# Fitting a minibinder to the sheet of a DUF3168 protein

The surface this binder covers is a stretch of beta sheet bordered by loops. Aromatic and aliphatic side chains lie across the strands, mixed with polar and acidic ones, and the loops leave backbone groups open for hydrogen bonding. It belongs to a DUF3168 domain-containing protein from Bacillota, and the sequence used here may be just one domain of it.

Target: MSPEQKVFTRLRRLCVNLFGADSVYDYLPPADVSYPFVFIGEQFAQTYREHKDGRNKDTQTTIHVWHNDYKKRGELSSMIHQIEDAIAKEFGVNGENYSSQIIVDNTTSVALMHGIIEPNIKI

Starting minibinder, 68 residues: SEEEREERLLEIVAERIVEEHPGRRLSYSELARLFIQEFGREYRFKSIRDWLRIFELFYRRYRELISQ

Co-folded model of the target and the binder:
């Protein structure tokens, strides 16, 4: 298993431990999926060719949290913080670089809140 | 067909984004925002499943374009 695949598997496990397997998708969810849910997007490895040694690779796996009730923005924020805390515990200093934000998405029939977490895991 | 229209739209949007941001590698969040803005003008997704399917295709196309 590649280092990138190991990171993806560990991230998925953290989300499953937090929210249950029924709320975490690494494949397309059904159209009538229950909210909130976590989607772990396409993963890719990023190798910085300018790193001092070739062993220090960063991975970027995007974690999505979706909610359909904008009155529950605090619940979505809590889910994001729990994921970030779990990543920090799991990866230590190698998982300290990340960004997260919440976007309101009106491109579907019902307005959705879309949390995006972009952890940059050093491998 | 609907699939052909979707493919043409995601292609146009991906190319426009690359042209408007020359020499940049946009973050996932920046792409999600631009995707919402561009597709929201032209298209309404039937479900979150359709959103994710089309975004995944768009993201792959963007990655192909910037790797040229």
């Amino acid at each position: 298993m590649s280092p990138e695949q190991k990171v993806f598997t560990r991230l998925r496990r953290l989300c499953v431990n937090l929210f249950g397997a029924d709320s975490v998708y690494d494949y397309l969810p059904p159209a009538d999926v229950s909210y909130p849910f976590v989607f772990i997007g396409e993963q890719f490895a990023q190798t910085y060719r300018e790193h001092k040694d070739g062993r220090n690779k960063d991975t970027q796996t995007t974690i999505h949290v979706w909610h359909n009730d904008y009155k529950k923005r605090g619940e979505l924020s809590s889910m994001i913080h729990q994921i970030e805390d779990a990543i920090a515990k799991e990866f230590g200093v190698n998982g300290e670089n990340y960004s997260s934000q919440i976007i309101v998405d009106n491109t579907t029939s019902v307005a959705l809140m879309h949390g995006i977490i972009e952890p940059n895991i050093k491998i | 067909s609907e699939e052909e229209r979707e493919e043409r739209l995601l292609e146009i949007v991906a190319e426009r984004i690359v042209e408007e941001h020359p020499g940049r590698r946009l973050s996932y969040s920046e792409l999600a925002r631009l995707f919402i803005q561009e597709f929201g003008r032209e298209y309404r997704f039937k479900s979150i499943r359709d959103w994710l399917r089309i975004f995944e295709l768009f993201y792959r196309r963007y990655r192909e374009l910037i790797s040229q």

Nothing here is measured in an experiment: the structures and the effects on binding are all computational predictions.

The binder starts with its second and third helices against the target. Helix 2 lies by the target's Gln101, Ile103 and Glu118, while helix 3 runs past the target's Trp66, Phe37, Phe39 and Phe44. The loop between them meets the target's loop at Thr107. Each mutant is made from the working design, meaning the best one so far, and compared with it.

## S47N/I48V/Y59Q

In this variant, predicted recognition of the target is better. Binder Asn47, in the loop before helix 3, rests on the target's Ala31 as the serine did. In the helix itself, Val48 is smaller than the isoleucine but still packs against the target's Phe37, Trp66 and Leu112. Gln59 gives up the tyrosine's contact with target Phe44, and binder Trp51 comes off target Asp105.

These contacts don't explain the gain, and no single edit can take the credit. All three enter the working design.

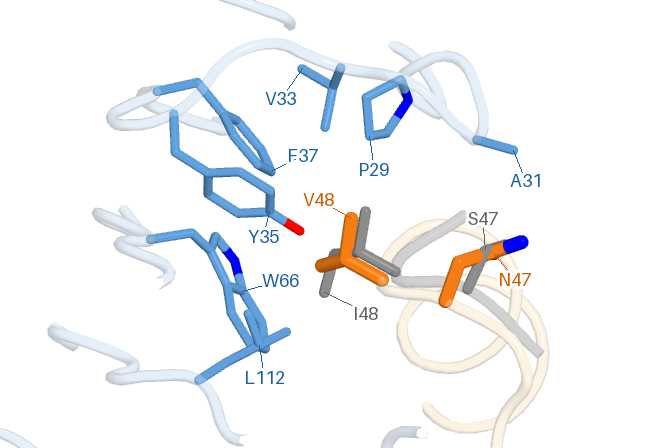
I48V and S47N near the target's Ala31, Phe37, Trp66 and Leu112, with old side chains in gray, new ones in orange and target residues in blue. These views use one predicted model apiece and draw its polar contacts as dashes; the description keeps to bonds found in a majority of the models.

## F45Y

Variant F45Y behaves as a compromised binder in the prediction. The binder's Phe45, in the loop between helices 2 and 3, packs on the target's Thr107 and Thr108, and its backbone hydrogen-bonds to the backbone of target Thr107 and Ser109. With tyrosine, the binder cannot be placed with confidence, so there are no new contacts to compare. The extra hydroxyl may be hard to accommodate where the loops meet. Phenylalanine stays.

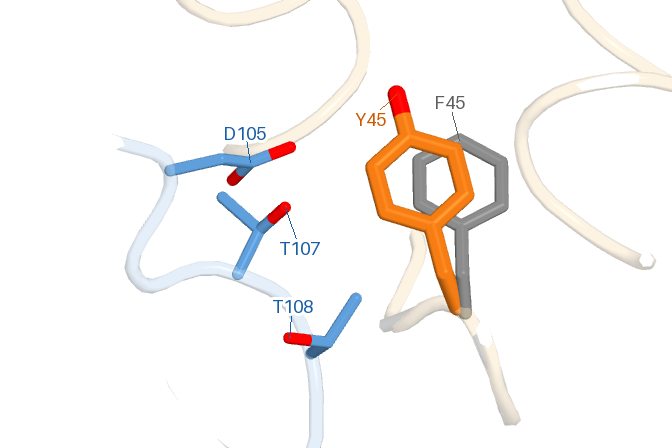
F45Y beside the target's Asp105, Thr107 and Thr108.

## A32V

Versus the working design, A32V is predicted to bind better. Alanine at this helix 2 position only grazes the target's Ile103 and Ile116. Valine packs against both and reaches the target's His114 as well. Its added methyl groups probably fill spare room over a largely nonpolar part of the sheet. The edit is kept.

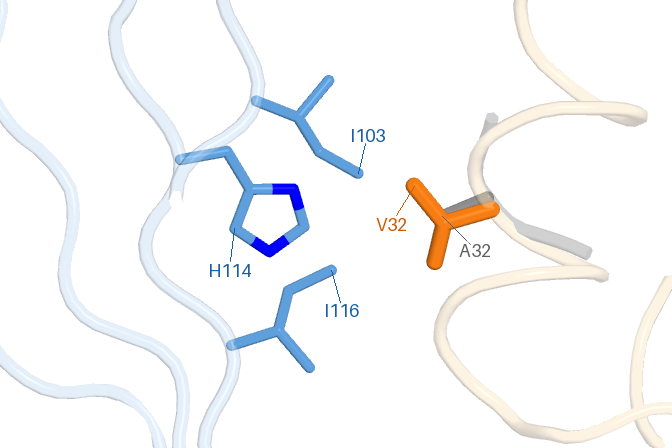
A32V with the target's Ile103, His114 and Ile116.

## F35R

Predicted binding with F35R holds. Neither phenylalanine nor arginine at this helix 2 position has a steady contact with the target, which may be why so drastic a swap matters so little. Elsewhere, binder Arg44 gains a hydrogen bond to the backbone of target Asn106, and binder Trp51 and Leu52 pick up packing on target Asp105 and Trp66, respectively. With no net benefit, the edit is left out.

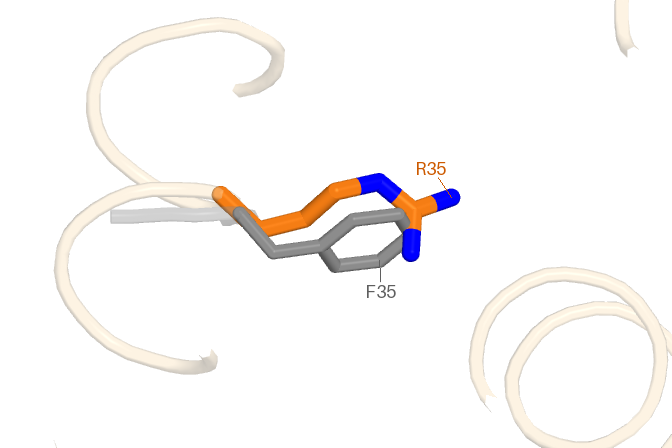
F35R, with no target residue close enough to be drawn.

## R25N

In the R25N variant, modelled recognition of the target is intact. Binder Arg25, in the loop before helix 2, only brushes the target's Phe44, Gln46 and Gln60, and asparagine brushes Gln46 alone. At this stage there seems to be little to lose by shortening the side chain. The working design keeps its arginine.

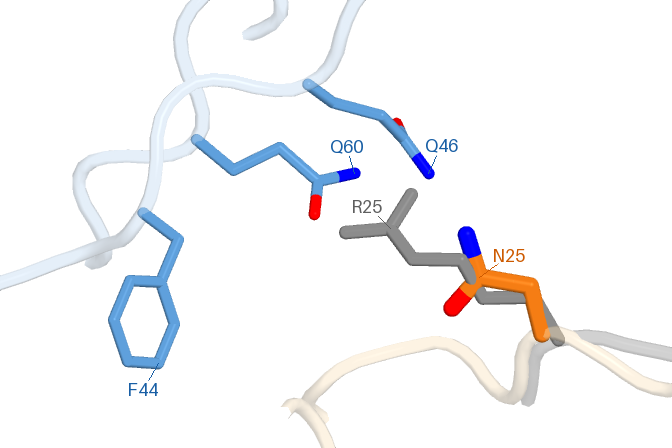
R25N near the target's Phe44, Gln46 and Gln60.

## F35R/I36E

This variant is predicted to behave much like the working design. Binder Arg35 again has no steady partner on the target. Next to it in helix 2, Ile36 packs on the target's Asp105 and Thr107. Glutamate keeps the threonine contact but brings a negative charge close to the aspartate.

The rest of the interface makes trades. Binder Leu52 gains packing on target Phe37 and Trp66, while binder Val32 leaves target Ile103 and binder Phe45 loses its backbone bond to target Ser109. Gains and losses may simply cancel, and the pair is not adopted.

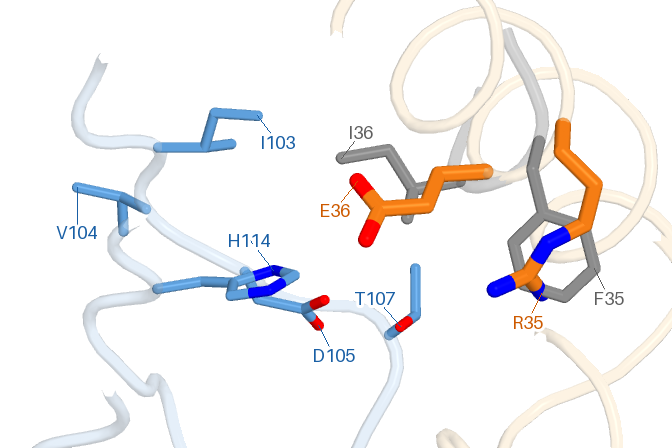
I36E and F35R, shown with the target's Ile103, Asp105, Thr107 and His114.

## I54V/F55M

Compared with the working design, I54V/F55M is expected to bind better. Both positions are in helix 3, and neither holds a contact with the target before or after. Binder Ser29 gains packing on target Ile116 and binder Trp51 on target Asp105, while binder Tyr28 loses a hydrogen bond to target His64. The effect is presumably indirect, perhaps through how the binder's helices settle together. Both edits carry forward, with their separate contributions unknown.

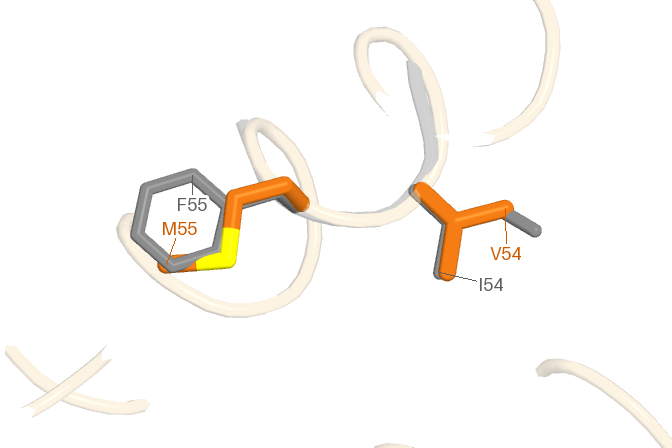
I54V and F55M, with no target residue within drawing range.

## I36E

Computed binding with I36E improves. Where the isoleucine packed on the target's Asp105 and Thr107, glutamate now only skims Thr107. Binder Arg25 forms hydrogen bonds to target Gln46 and Gln60, and binder Leu52 gains target Phe37, although binder Val32 loses its packing on target Ile103 and Ile116.

The earlier mutant with this edit was neutral, but it included F35R and lacked I54V/F55M. Here the glutamate no longer crowds Asp105, so its value may depend on how the surrounding interface settles. It joins the working design.

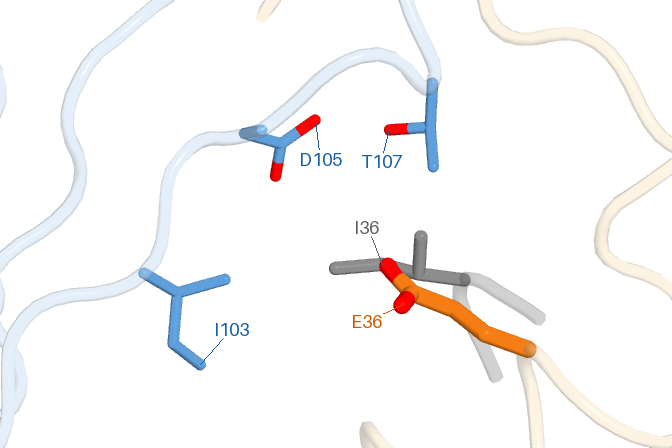
I36E near the target's Ile103, Asp105 and Thr107.

## Y28H/R49K

In the Y28H/R49K variant, predicted recognition is far poorer, and the binder shifts on the target. Binder Tyr28, in helix 2, lies across the target's Thr62, His64, Ile116 and Glu118. Histidine hydrogen-bonds to Thr62 and packs on Gln60 and Glu118, but no longer covers His64 or Ile116.

In helix 3, binder Arg49 hydrogen-bonds to the backbone of target Leu28 and Pro29. Lysine keeps some packing on that loop but loses these bonds, perhaps because it lacks arginine's broad array of donors. Either edit could be responsible, and both are dropped.

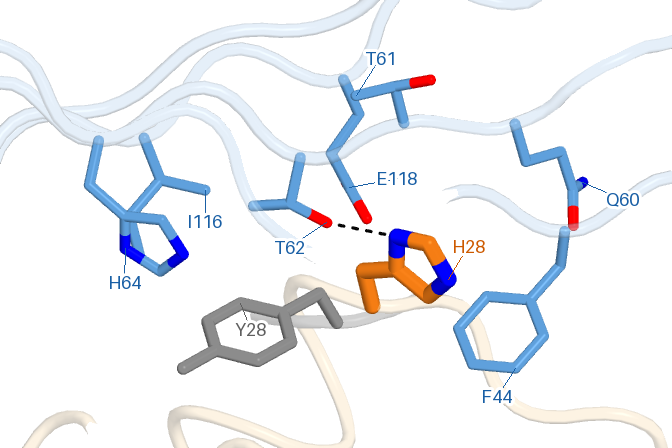
Y28H among the target's Gln60, Thr62, His64, Ile116 and Glu118.

## W51I

Variant W51I is modelled as a severely compromised binder, again with a shifted pose. The helix 3 tryptophan packs on the target's Trp66 and His114. Isoleucine keeps Trp66 and touches target Thr108, but loses His114. A short, branched, purely nonpolar side chain probably lacks the reach and chemistry for this spot, where an aromatic patch borders a polar loop. The edit is discarded.

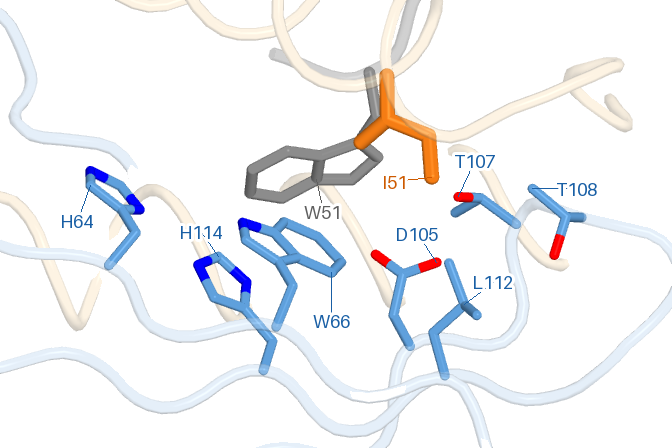
W51I with the target's Trp66, Asp105, Thr108 and His114.

## W51R

Against the working design, W51R is predicted to bind better. Arginine also gives up the target's His114, but it keeps the packing on target Trp66 and forms a salt bridge with target Asp105, against which it also packs. That probably explains the contrast with isoleucine: a long side chain can lie along the aromatic ring and still deliver a positive charge to the acid. Arg51 goes into the working design.

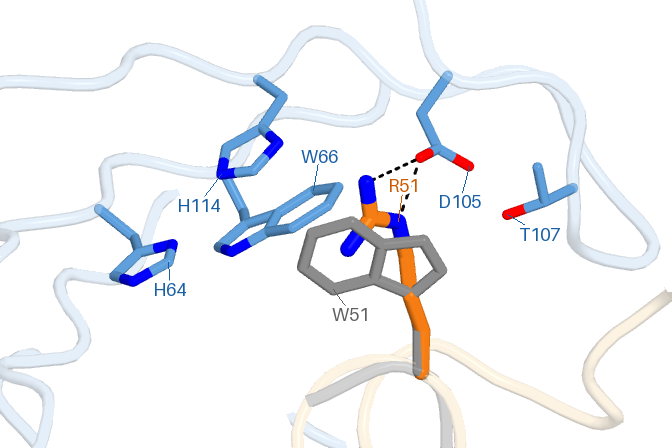
W51R with the target's Trp66, Asp105 and His114.

## E56L

Predicted binding with E56L worsens. Binder Glu56, in helix 3, sits close to the target's Glu42, which looks like a repulsion worth removing. But it also hydrogen-bonds to that residue's backbone and packs on target Phe39. Leucine retains only the packing. The hydrogen bond appears to be worth more than the like charges cost, so glutamate remains.

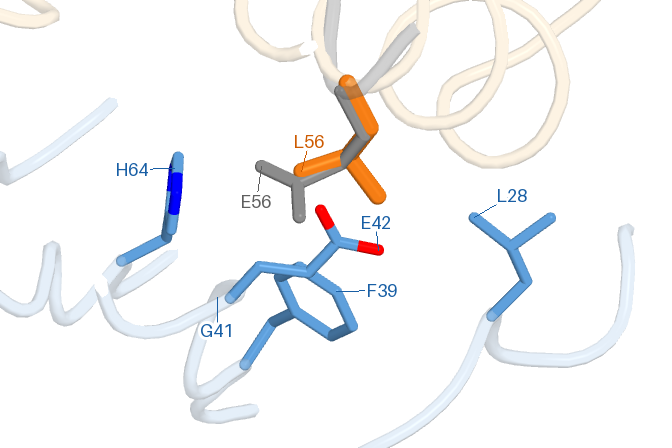
E56L beside the target's Phe39, Gly41 and Glu42.

## F39M/E56L

In this variant, recognition of the target is predicted to be poorer. Binder position 39, in helix 2, has no steady target contact as either phenylalanine or methionine. Binder Leu56 once more packs on the target's own Phe39 without the bond to the Glu42 backbone. Binder Arg60 gains packing on target Glu42, while binder Arg25 loses its packing on target Gln46. The result resembles E56L alone, with no sign of a rescue by methionine, and neither edit is kept.

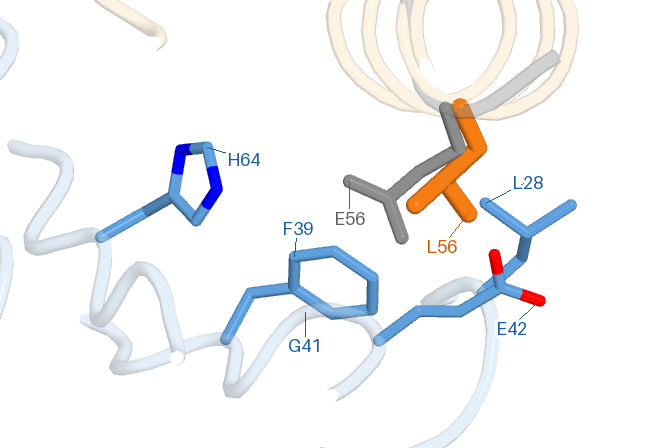
The E56L edit of this pair, near the target's Phe39, Gly41 and Glu42.

## Y28R

Variant Y28R behaves as a badly weakened binder in the model. The binder's backbone still hydrogen-bonds to target Glu118, but arginine turns to target Gln60, packing on it and bonding to its backbone. The tyrosine's packing on target Thr62, His64 and Ile116 disappears, as do the bonds from binder Arg25 to target Gln46 and from binder Ser29 to target Gln101.

Histidine also abandoned His64 and Ile116, which suggests that this patch needs a broad ring lying across it. Tyrosine stays.

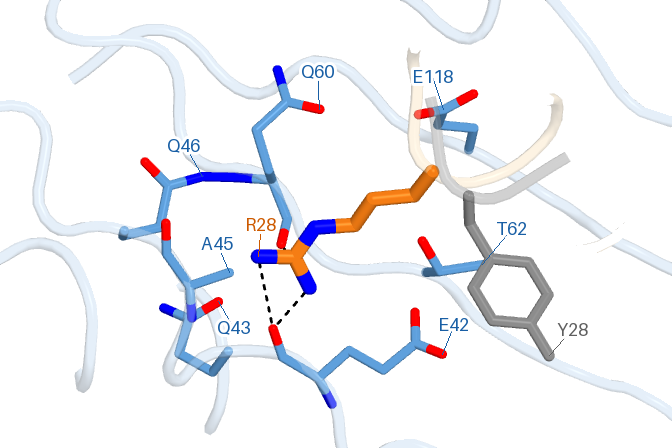
Y28R with the target's Gln46, Gln60, Thr62 and Glu118.

## R25G/R63G

Versus the working design, R25G/R63G is expected to bind far worse, and the pose moves. Binder Arg25 packs on and hydrogen-bonds to target Gln46. Binder Arg63, in helix 3, packs on target Phe44 and bonds to target Gln60. The glycines lose all of this, leaving only a faint touch between position 63 and target Tyr48.

Glycine may also loosen the binder's loop and helix. The earlier tolerance of R25N does not put the blame on position 63, since Arg25 has gained contacts since then. Both arginines are retained.

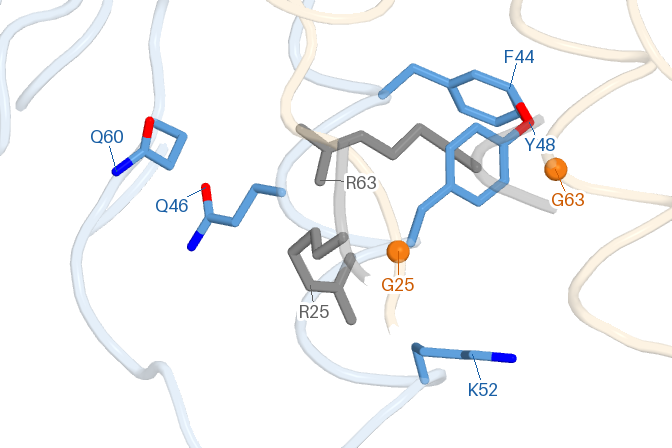
R25G and R63G near the target's Phe44, Gln46, Tyr48 and Gln60.

## L10A

Computed binding with L10A worsens sharply. Position 10 is in helix 1 and has no steady target contact with either side chain. Even so, binder Arg25 lets go of target Gln46, and binder Tyr28 loses its backbone bond to target Glu118 while gaining a bond to target His64. The leucine may support the fold that presents the binding helices, though the contacts can't establish that. It stays in place.

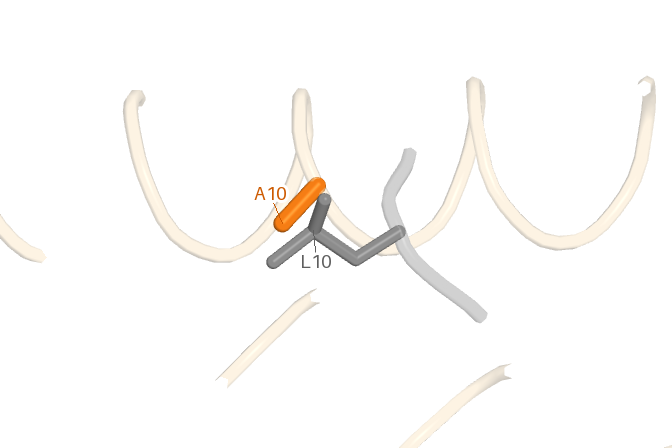
L10A, with no target residue near enough to show.

## R41G

In the R41G variant, predicted recognition is better. Neither residue at this position, in the loop after helix 2, steadily touches the target. The visible change is a new hydrogen bond from binder Arg51 to target Thr107. Glycine may let the loop turn more comfortably, which would be an indirect benefit. The working design takes the edit.

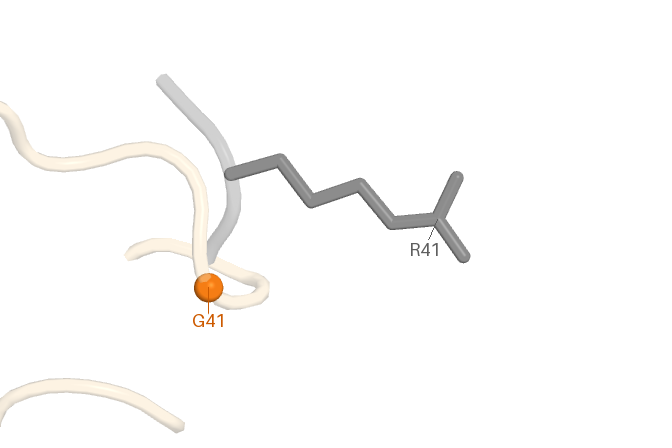
R41G, with no target residue close enough to appear.

## S27K

Variant S27K is predicted to be about equivalent to the working design. Binder Ser27, just before helix 2, has only a glancing contact with target Glu118. Lysine packs on Glu118 and hydrogen-bonds to target Ser99, yet brings no clear gain. Such contacts may do little more than pay for restraining a flexible side chain. Serine remains.

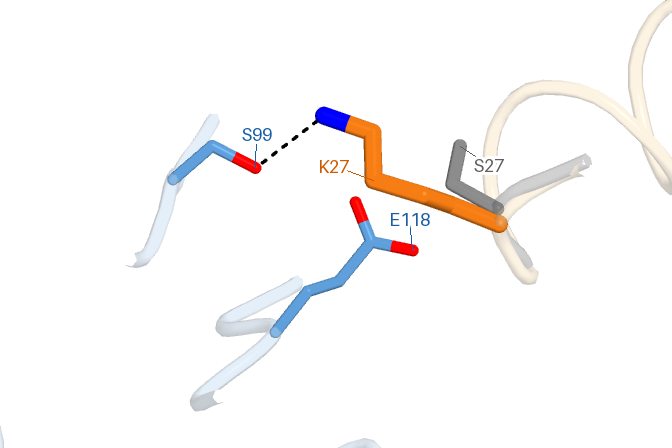
S27K beside the target's Ser99 and Glu118.

## The final design

The best design overall is the working design as it stands after R41G. It carries A32V/I36E/R41G/S47N/I48V/W51R/I54V/F55M/Y59Q, has a confidently modelled interface, and is predicted to bind far better than the start.

Final sequence: SEEEREERLLEIVAERIVEEHPGRRLSYSELVRLFEQEFGGEYRFKNVRDRLRVMELFQRRYRELISQ

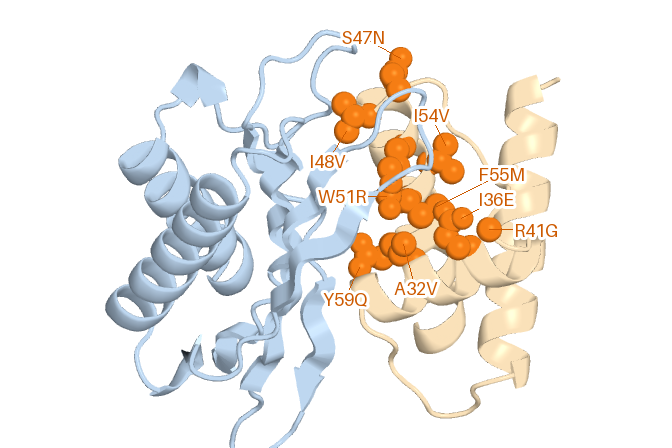
The whole final complex, with the target in pale blue, the binder in pale orange and side chains that differ from the start as orange spheres.

## What this target wants

The predictions favor a nonpolar center, with binder Val48 and Leu52 on the target's Phe37 and Trp66, and binder Tyr28 across the target's Thr62, His64 and Ile116. Position 32 does better with valine than alanine, although that packing fades in later designs. At the target's Thr107 loop, phenylalanine is preferred to tyrosine at binder position 45, and position 51 does best with an arginine that spans target Trp66 and Asp105.

Around that center, the favored design makes well-placed polar contacts. Binder Arg49 and Glu56 bond to the target's loop backbone, binder Ser29 to target Gln101 and Glu118, and binder Arg25 and Arg63 to target Gln46 and Gln60, respectively. Binder Arg60 forms a salt bridge with target Glu42. Several of these residues are never edited alone, so their individual worth is uncertain.

The predictions argue against arginine at binder position 28, isoleucine at 51, leucine at 56, and the pairs Y28H/R49K and R25G/R63G. Positions away from the target also count: the models favor keeping the binder's Leu10, placing glycine at 41, and pairing Val54 with Met55.